Target, a bacterial HEPN domain-containing protein: MDVLDVDQEKGLLARLYEALALGKKQDAFEFLALSERHYIESRWSDCIANCRKFLELTLQEGALALSLAKQKNFPPESVERPVEVRQFLEREGLIEKKERESLDKIYGLLSHTGSHPYMAEKDQARLLRQLSMTLSQFVLLRLEGALR

Starting minibinder: RRRRRRKKEERRRKKRKMLEEIIDVLEVFIEAFEKAEKRDPDNEEQKKALSYIKNRLKRRIEAVKDNNFDDFFSSPRRRRRRRRRKDDDS

Co-folded model of the target and the binder:
Amino acid sequence: MDVLDVDQEKGLLARLYEALALGKKQDAFEFLALSERHYIESRWSDCIANCRKFLELTLQEGALALSLAKQKNFPPESVERPVEVRQFLEREGLIEKKERESLDKIYGLLSHTGSHPYMAEKDQARLLRQLSMTLSQFVLLRLEGALR
Amino acid sequence: RRRRRRKKEERRRKKRKMLEEIIDVLEVFIEAFEKAEKRDPDNEEQKKALSYIKNRLKRRIEAVKDNNFDDFFSSPRRRRRRRRRKDDDS
């Protein structure tokens, strides 16, 4: 695959969404499909924006599943705030502090790249898309283990 | 003049900082994937996926450390700079 080699990664993400009964699967995978379409069309910033939306929605749905399964308090207003979602995942022990700090860095790169001095380029879009999928896989694999 | 030189140096510094942050993130998650492999050793499908992702991350770290994004994404058409390939003696 000359654009993105992600069939195995998408298959794992789809399995995890199903296994965890996560909401918004159709919306999340539309963001992923849009990111791929924009990458093919050389719209690097649009590709990256959809990668951010995919990562944000995936972590949001993961946090909701964790909150429900463990009967933890995760206020509805916090669900729409990506920083609070990541903090909740750390607070509940799903991810470690270093992992949450690393997610914060990736969120910064995803948000900043469109106006960053390096500007959105093909290599950046490809790298950031793969990181968004990989980090989503990590969190969902941790969630699957935690909810056994 | 001096302003142009400062902007050029600042851009290079920001690029280096971005690469260092990416390496740090990748190393954190390689360790995390290694731990995840041990949690459910009998799940062959999961183990295979985790190993694939981990090895892909390791390759990306090597490419980023070499400051060689084109090799990182397998773009052989872009050889304007003669990058050193690993010498293959085999």

None of these binders was made or tested, so every structure and binding effect described here is a computed prediction.

## Round 1: D24E and R39Y

D24E and R39Y in the binder, compared with the baseline (the best design so far, here the starting one), produced equivalent predicted binding. Both sat in the first helix. E24 formed a salt bridge with the target's K105, where D24 had no lasting contact. Y39 removed a positive charge from beside the target's R142, but also lost that contact. The electrostatics looked more favorable, yet the baseline stayed.

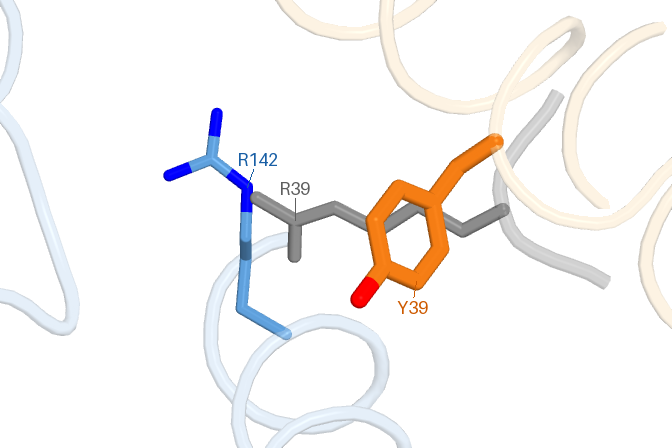
R39Y near the target's R142, with the old side chain in gray, the new in orange and the target in blue. In every panel, a dashed line is a polar contact in that particular model; the text follows the consensus of the predictions, so the two can differ.

## Round 2: Q46E and L57R

The Q46E and L57R variant was predicted to bind about as well. In the second helix, E46 rested against the target's L141, which Q46 had only grazed. R57 gave up leucine's contact with the target's T134, and the binder moved. Gains and losses may have cancelled, and neither replacement was kept.

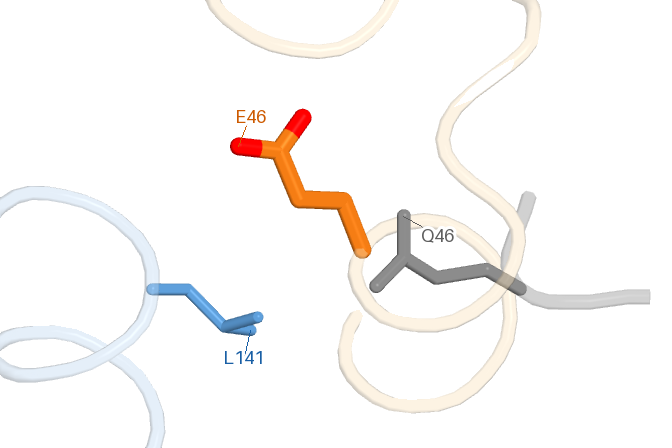
Q46E beside the target's L141, with the old binder overlaid on the new pose.

## Round 3: F33H and Q46F

What F33H and Q46F produced in the model was essentially unaltered binding. In the first helix, H33 retained phenylalanine's contact with the target's F138 but not with T134. F46 laid a nonpolar ring against the target's L141, and the binder repositioned. That added hydrophobic contact brought no net gain, so the baseline stood.

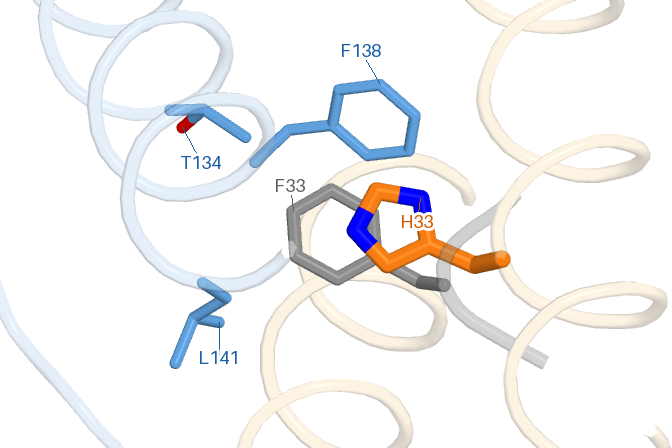
F33H with the target's T134, F138 and L141.

## Round 4: R56H and R60Q

The predicted effect of R56H and R60Q on binding was neutral. These positions lay a turn apart on the second helix. H56 exchanged a salt bridge with the target's E9 for contacts with its L4 and Q130. R60 had hydrogen-bonded to the target's Q130, which Q60 only brushed as the binder shifted. The pair was dropped.

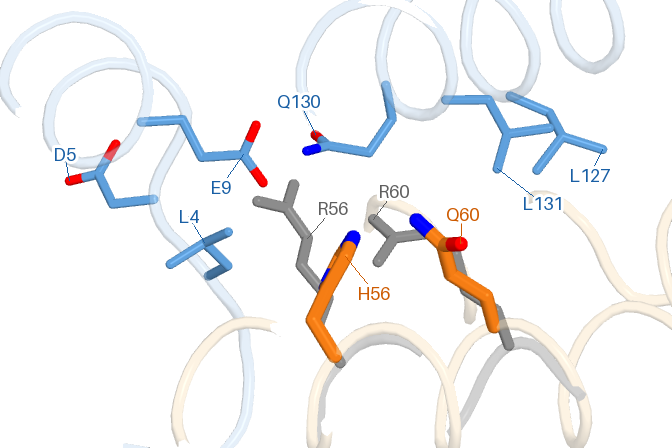
R56H and R60Q among the target's L4, E9, L127 and Q130.

## Round 5: K58Q and R60Q

What K58Q and R60Q did, basically, was boost predicted binding. This time Q60 preserved the hydrogen bond to the target's Q130, as a neutral amide can. Its second-helix neighbor at 58 had no lasting target contact before or after. The contacts did not explain the gain, and R60Q had not helped alongside R56H, so neither replacement could be credited alone. Both entered the baseline.

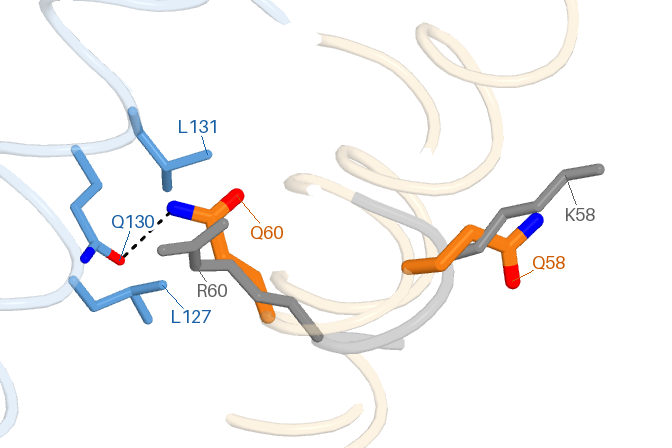
R60Q and K58Q, shown with the target's L127, Q130 and L131.

## Round 6: F69A and R79A

F69A and R79A, set against the new baseline, gave equivalent computed binding. In the loop after the second helix, F69 had leaned on the target's M119, D123 and L127, and alanine lost those contacts. Position 79, in the third helix, engaged nothing either way. The binder resettled, its D40 pairing with the target's R148, which perhaps compensated. The baseline was unchanged.

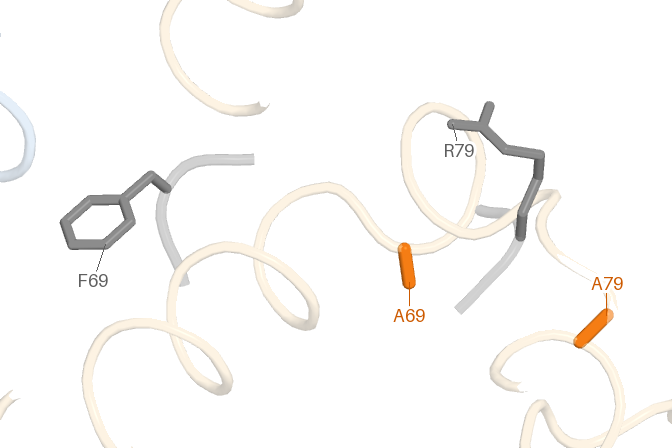
F69A and R79A, with the old binder overlaid on the new pose and no target residue near enough to draw.

## Round 7: K15R and Q46R

The K15R and Q46R variant was predicted to bind better. In the first helix, arginine lay against the target's Y118 just as lysine had. R46 formed a salt bridge with the target's E144, where Q46 had no stable partner. Charge pairing was a plausible reason, though untested on its own, and the binder's F72 and F73 also gained contact with the target's L127. Both replacements were carried forward.

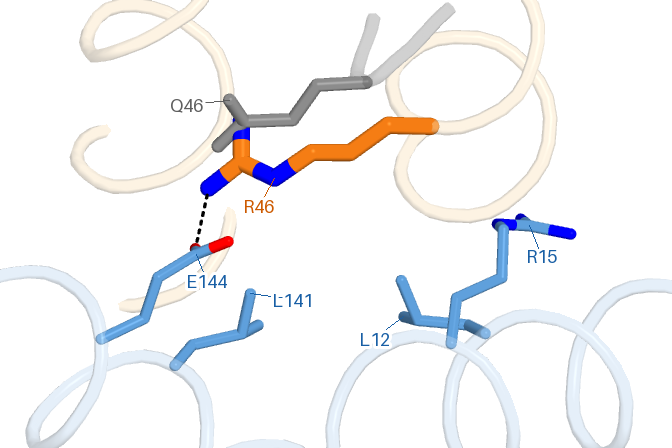
Q46R with the target's L12, R15, L141 and E144, the old binder overlaid on the new pose.

## Round 8: F33S and R56S

What F33S and R56S produced was tighter predicted binding. F33 had covered the target's T134, Q137, F138 and L141, whereas S33 just skimmed F138. S56 gave up the salt bridge to the target's E9 but hydrogen-bonded to its Q130 and T134.

The binder moved, bringing its A49 against the target's L141, while R46 traded its salt bridge for a hydrogen bond to that leucine's backbone. Smaller side chains may have let the helices seat better. This became the baseline.

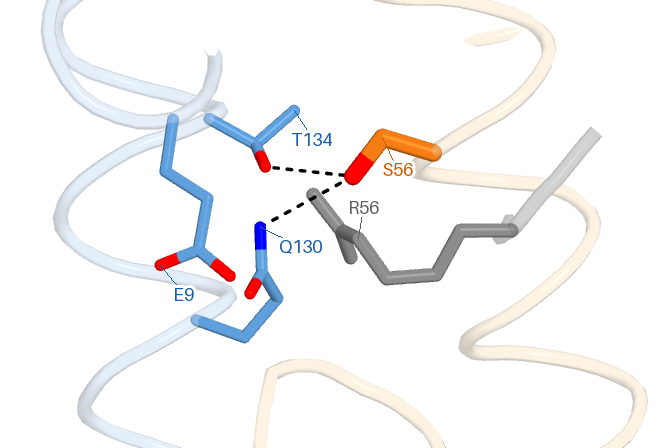
R56S with the target's E9, Q130 and T134.

## Round 9: D70S and R81K

The computed effect of D70S and R81K was neutral. The loop residue D70 had held the target's R126 through a salt bridge and a backbone hydrogen bond, and serine kept neither. Position 81, in the third helix, remained unengaged. The charge pair therefore seemed dispensable, although the binder's Y52 gained a hydrogen bond to the target's E9. Neither replacement was retained.

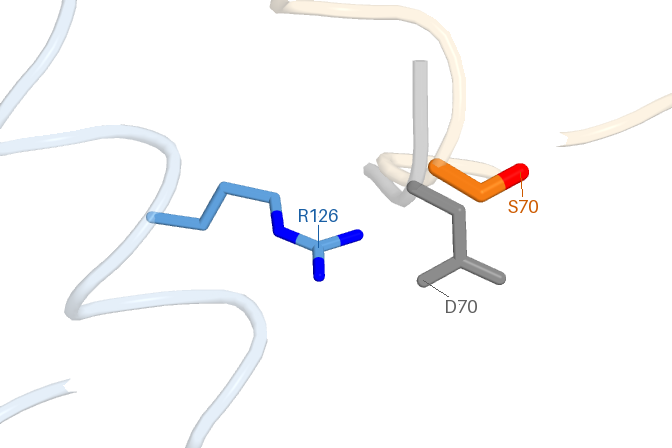
D70S beside the target's R126.

## Round 10: R77L and R81Y

What R77L and R81Y did was leave predicted binding about as it was. Neither third-helix arginine had made lasting contact. L77 reached the target's E36 and I40, outside the main site, while Y81 found no partner. The extra peripheral contact apparently added little, and the baseline held.

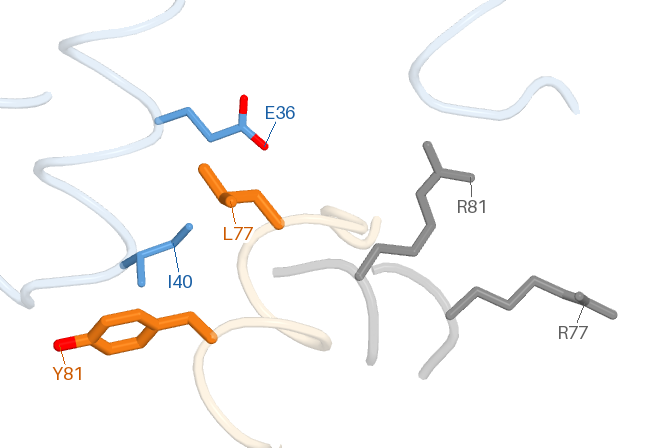
R77L and R81Y with the target's E36 and I40, the old binder overlaid on the new pose.

## Round 11: L26R and S33N

L26R and S33N, compared with the baseline, produced looser predicted binding. In the first helix, L26 had only grazed the target's L131. R26 pressed against it and hydrogen-bonded to the backbone of the target's L127, while N33 met the target's F138 more fully than serine had. Placing a charge among leucines may have been costly, as may the extra bulk at 33. Both were rejected.

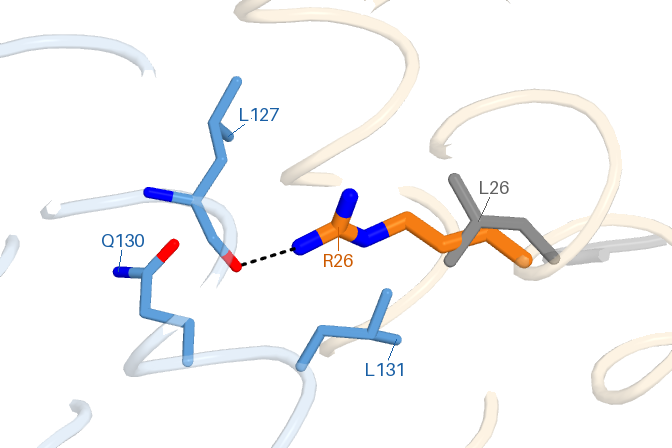
L26R among the target's L127, Q130 and L131.

## Round 12: R15D and R46Q

The R15D and R46Q variant was predicted to bind about as well. The binder's D15 still touched the target's Y118, though no longer M119. Q46 lost the hydrogen bond to the backbone of the target's L141. Neither arginine appeared essential in this setting, a caution against reading too much into round 7. The baseline kept both arginines.

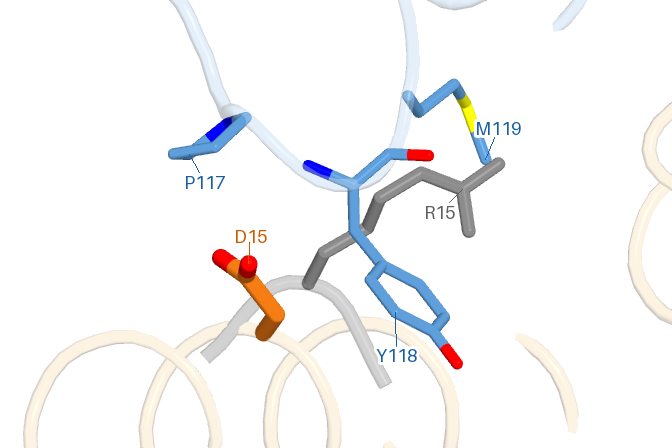
The binder's R15D with the target's P117, Y118 and M119.

## Round 13: N43E and K86Q

What N43E and K86Q produced was little change in modelled binding. Both sat in loops. E43 lost asparagine's glancing contact with the target's R148 and formed no salt bridge, despite the complementary charge. Position 86 had no lasting contact in either form. The pair was set aside.

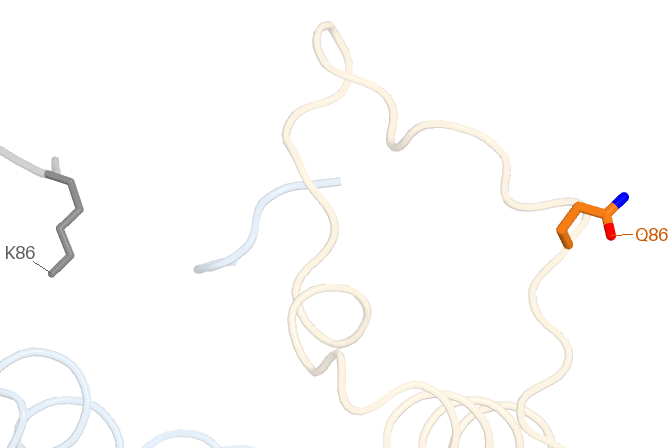
K86Q, with the old binder overlaid on the new pose and no target residue within drawing range.

## Round 14: R11K and E31Q

The effect of R11K and E31Q on predicted binding was neutral. In the first helix, R11 had brushed the target's Y118, and K11 brushed its P117 instead. Neither residue at 31 engaged the target. These conservative changes hardly altered the interface, and the baseline remained.

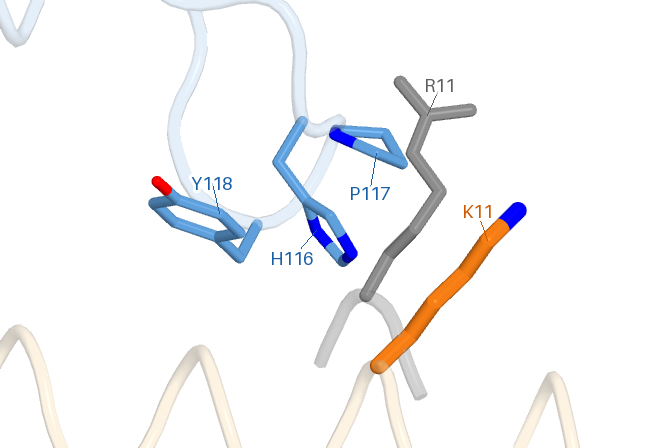
R11K near the target's H116, P117 and Y118.

## Round 15: S33I and Q60W

What S33I and Q60W did was reduce predicted binding. I33 made fuller contact than serine with the target's F138. W60 lay across the target's R126, L127 and Q130, but lost glutamine's contact with L131 and hydrogen bond to T134. The binder shifted, and its S56 also lost a hydrogen bond to that threonine. Added bulk probably disturbed this polar arrangement, though either replacement could have been responsible. Neither was kept.

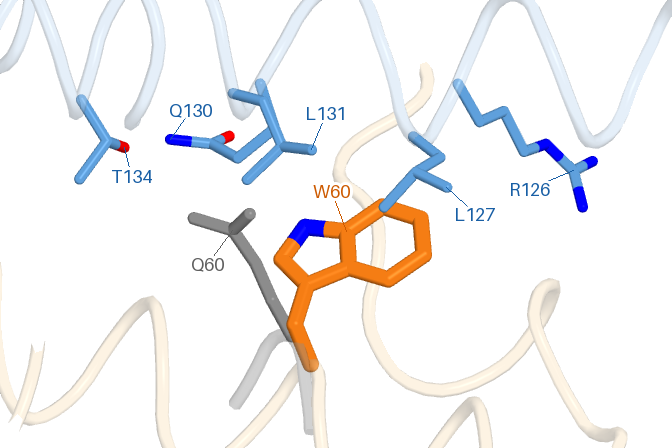
Q60W with the target's R126, L127, Q130, L131 and T134.

## Round 16: L50F and L57F

L50F and L57F, compared with the baseline, produced tighter predicted binding. Along the second helix, L50 had touched the target's L141, and F50 added its F138. L57 had touched the target's T134, and F57 added its L131 and L135. The larger rings probably covered this hydrophobic surface more completely, though their separate contributions were unknown. The binder's R46 also regained its salt bridge with the target's E144. Both replacements were kept.

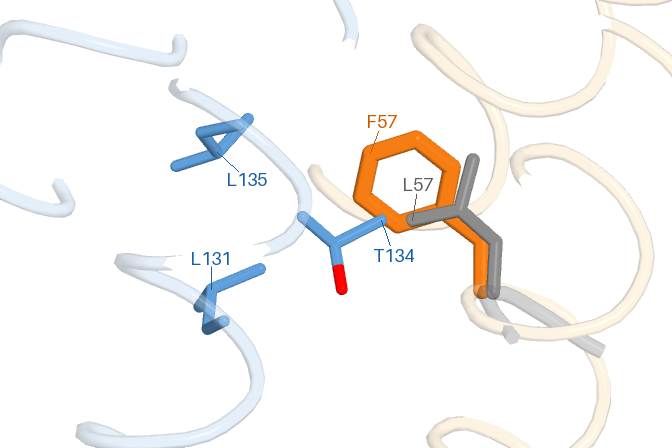
L57F against the target's L131, T134 and L135.

## What the predictions favored

Round 16 gave the best design overall, carrying K15R, F33S, Q46R, L50F, R56S, L57F, K58Q and R60Q. It was predicted to bind far better than the start, with a confidently modelled interface.

Final sequence: RRRRRRKKEERRRKRRKMLEEIIDVLEVFIEASEKAEKRDPDNEERKKAFSYIKNSFQRQIEAVKDNNFDDFFSSPRRRRRRRRRKDDDS

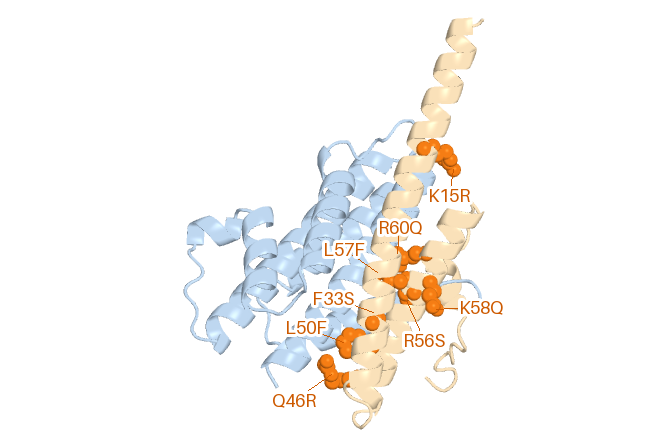
The final complex, with the target pale blue, the binder pale orange and side chains that differ from the start as orange spheres.

The predictions favored nonpolar side chains over the target's L127, L131, L135, F138 and L141. The binder supplied them through I22, F29, A32, A49, F50, I53, F57 and V64. Its M18 and V25 extended the interface to the target's Y118, L109 and I106. Many of these positions were never varied, so their importance was inferred from contacts alone.

Around that core, the favored designs had serine at binder position 33, serine at 56, and glutamine at 60 hydrogen-bonding to the target's T134. Arginine at 46 suited the target's E144 but was not essential. Changes in the binder's loops and third helix made little predicted difference.

Since all replacements came in pairs, the warnings also applied to pairs. The predictions argued against a charge at binder position 26 with asparagine at 33, and against isoleucine at 33 with tryptophan at 60. They favored aromatic bulk at 50 and 57, where it met the target's hydrophobic surface, and compact polar side chains beside the target's Q130 and T134.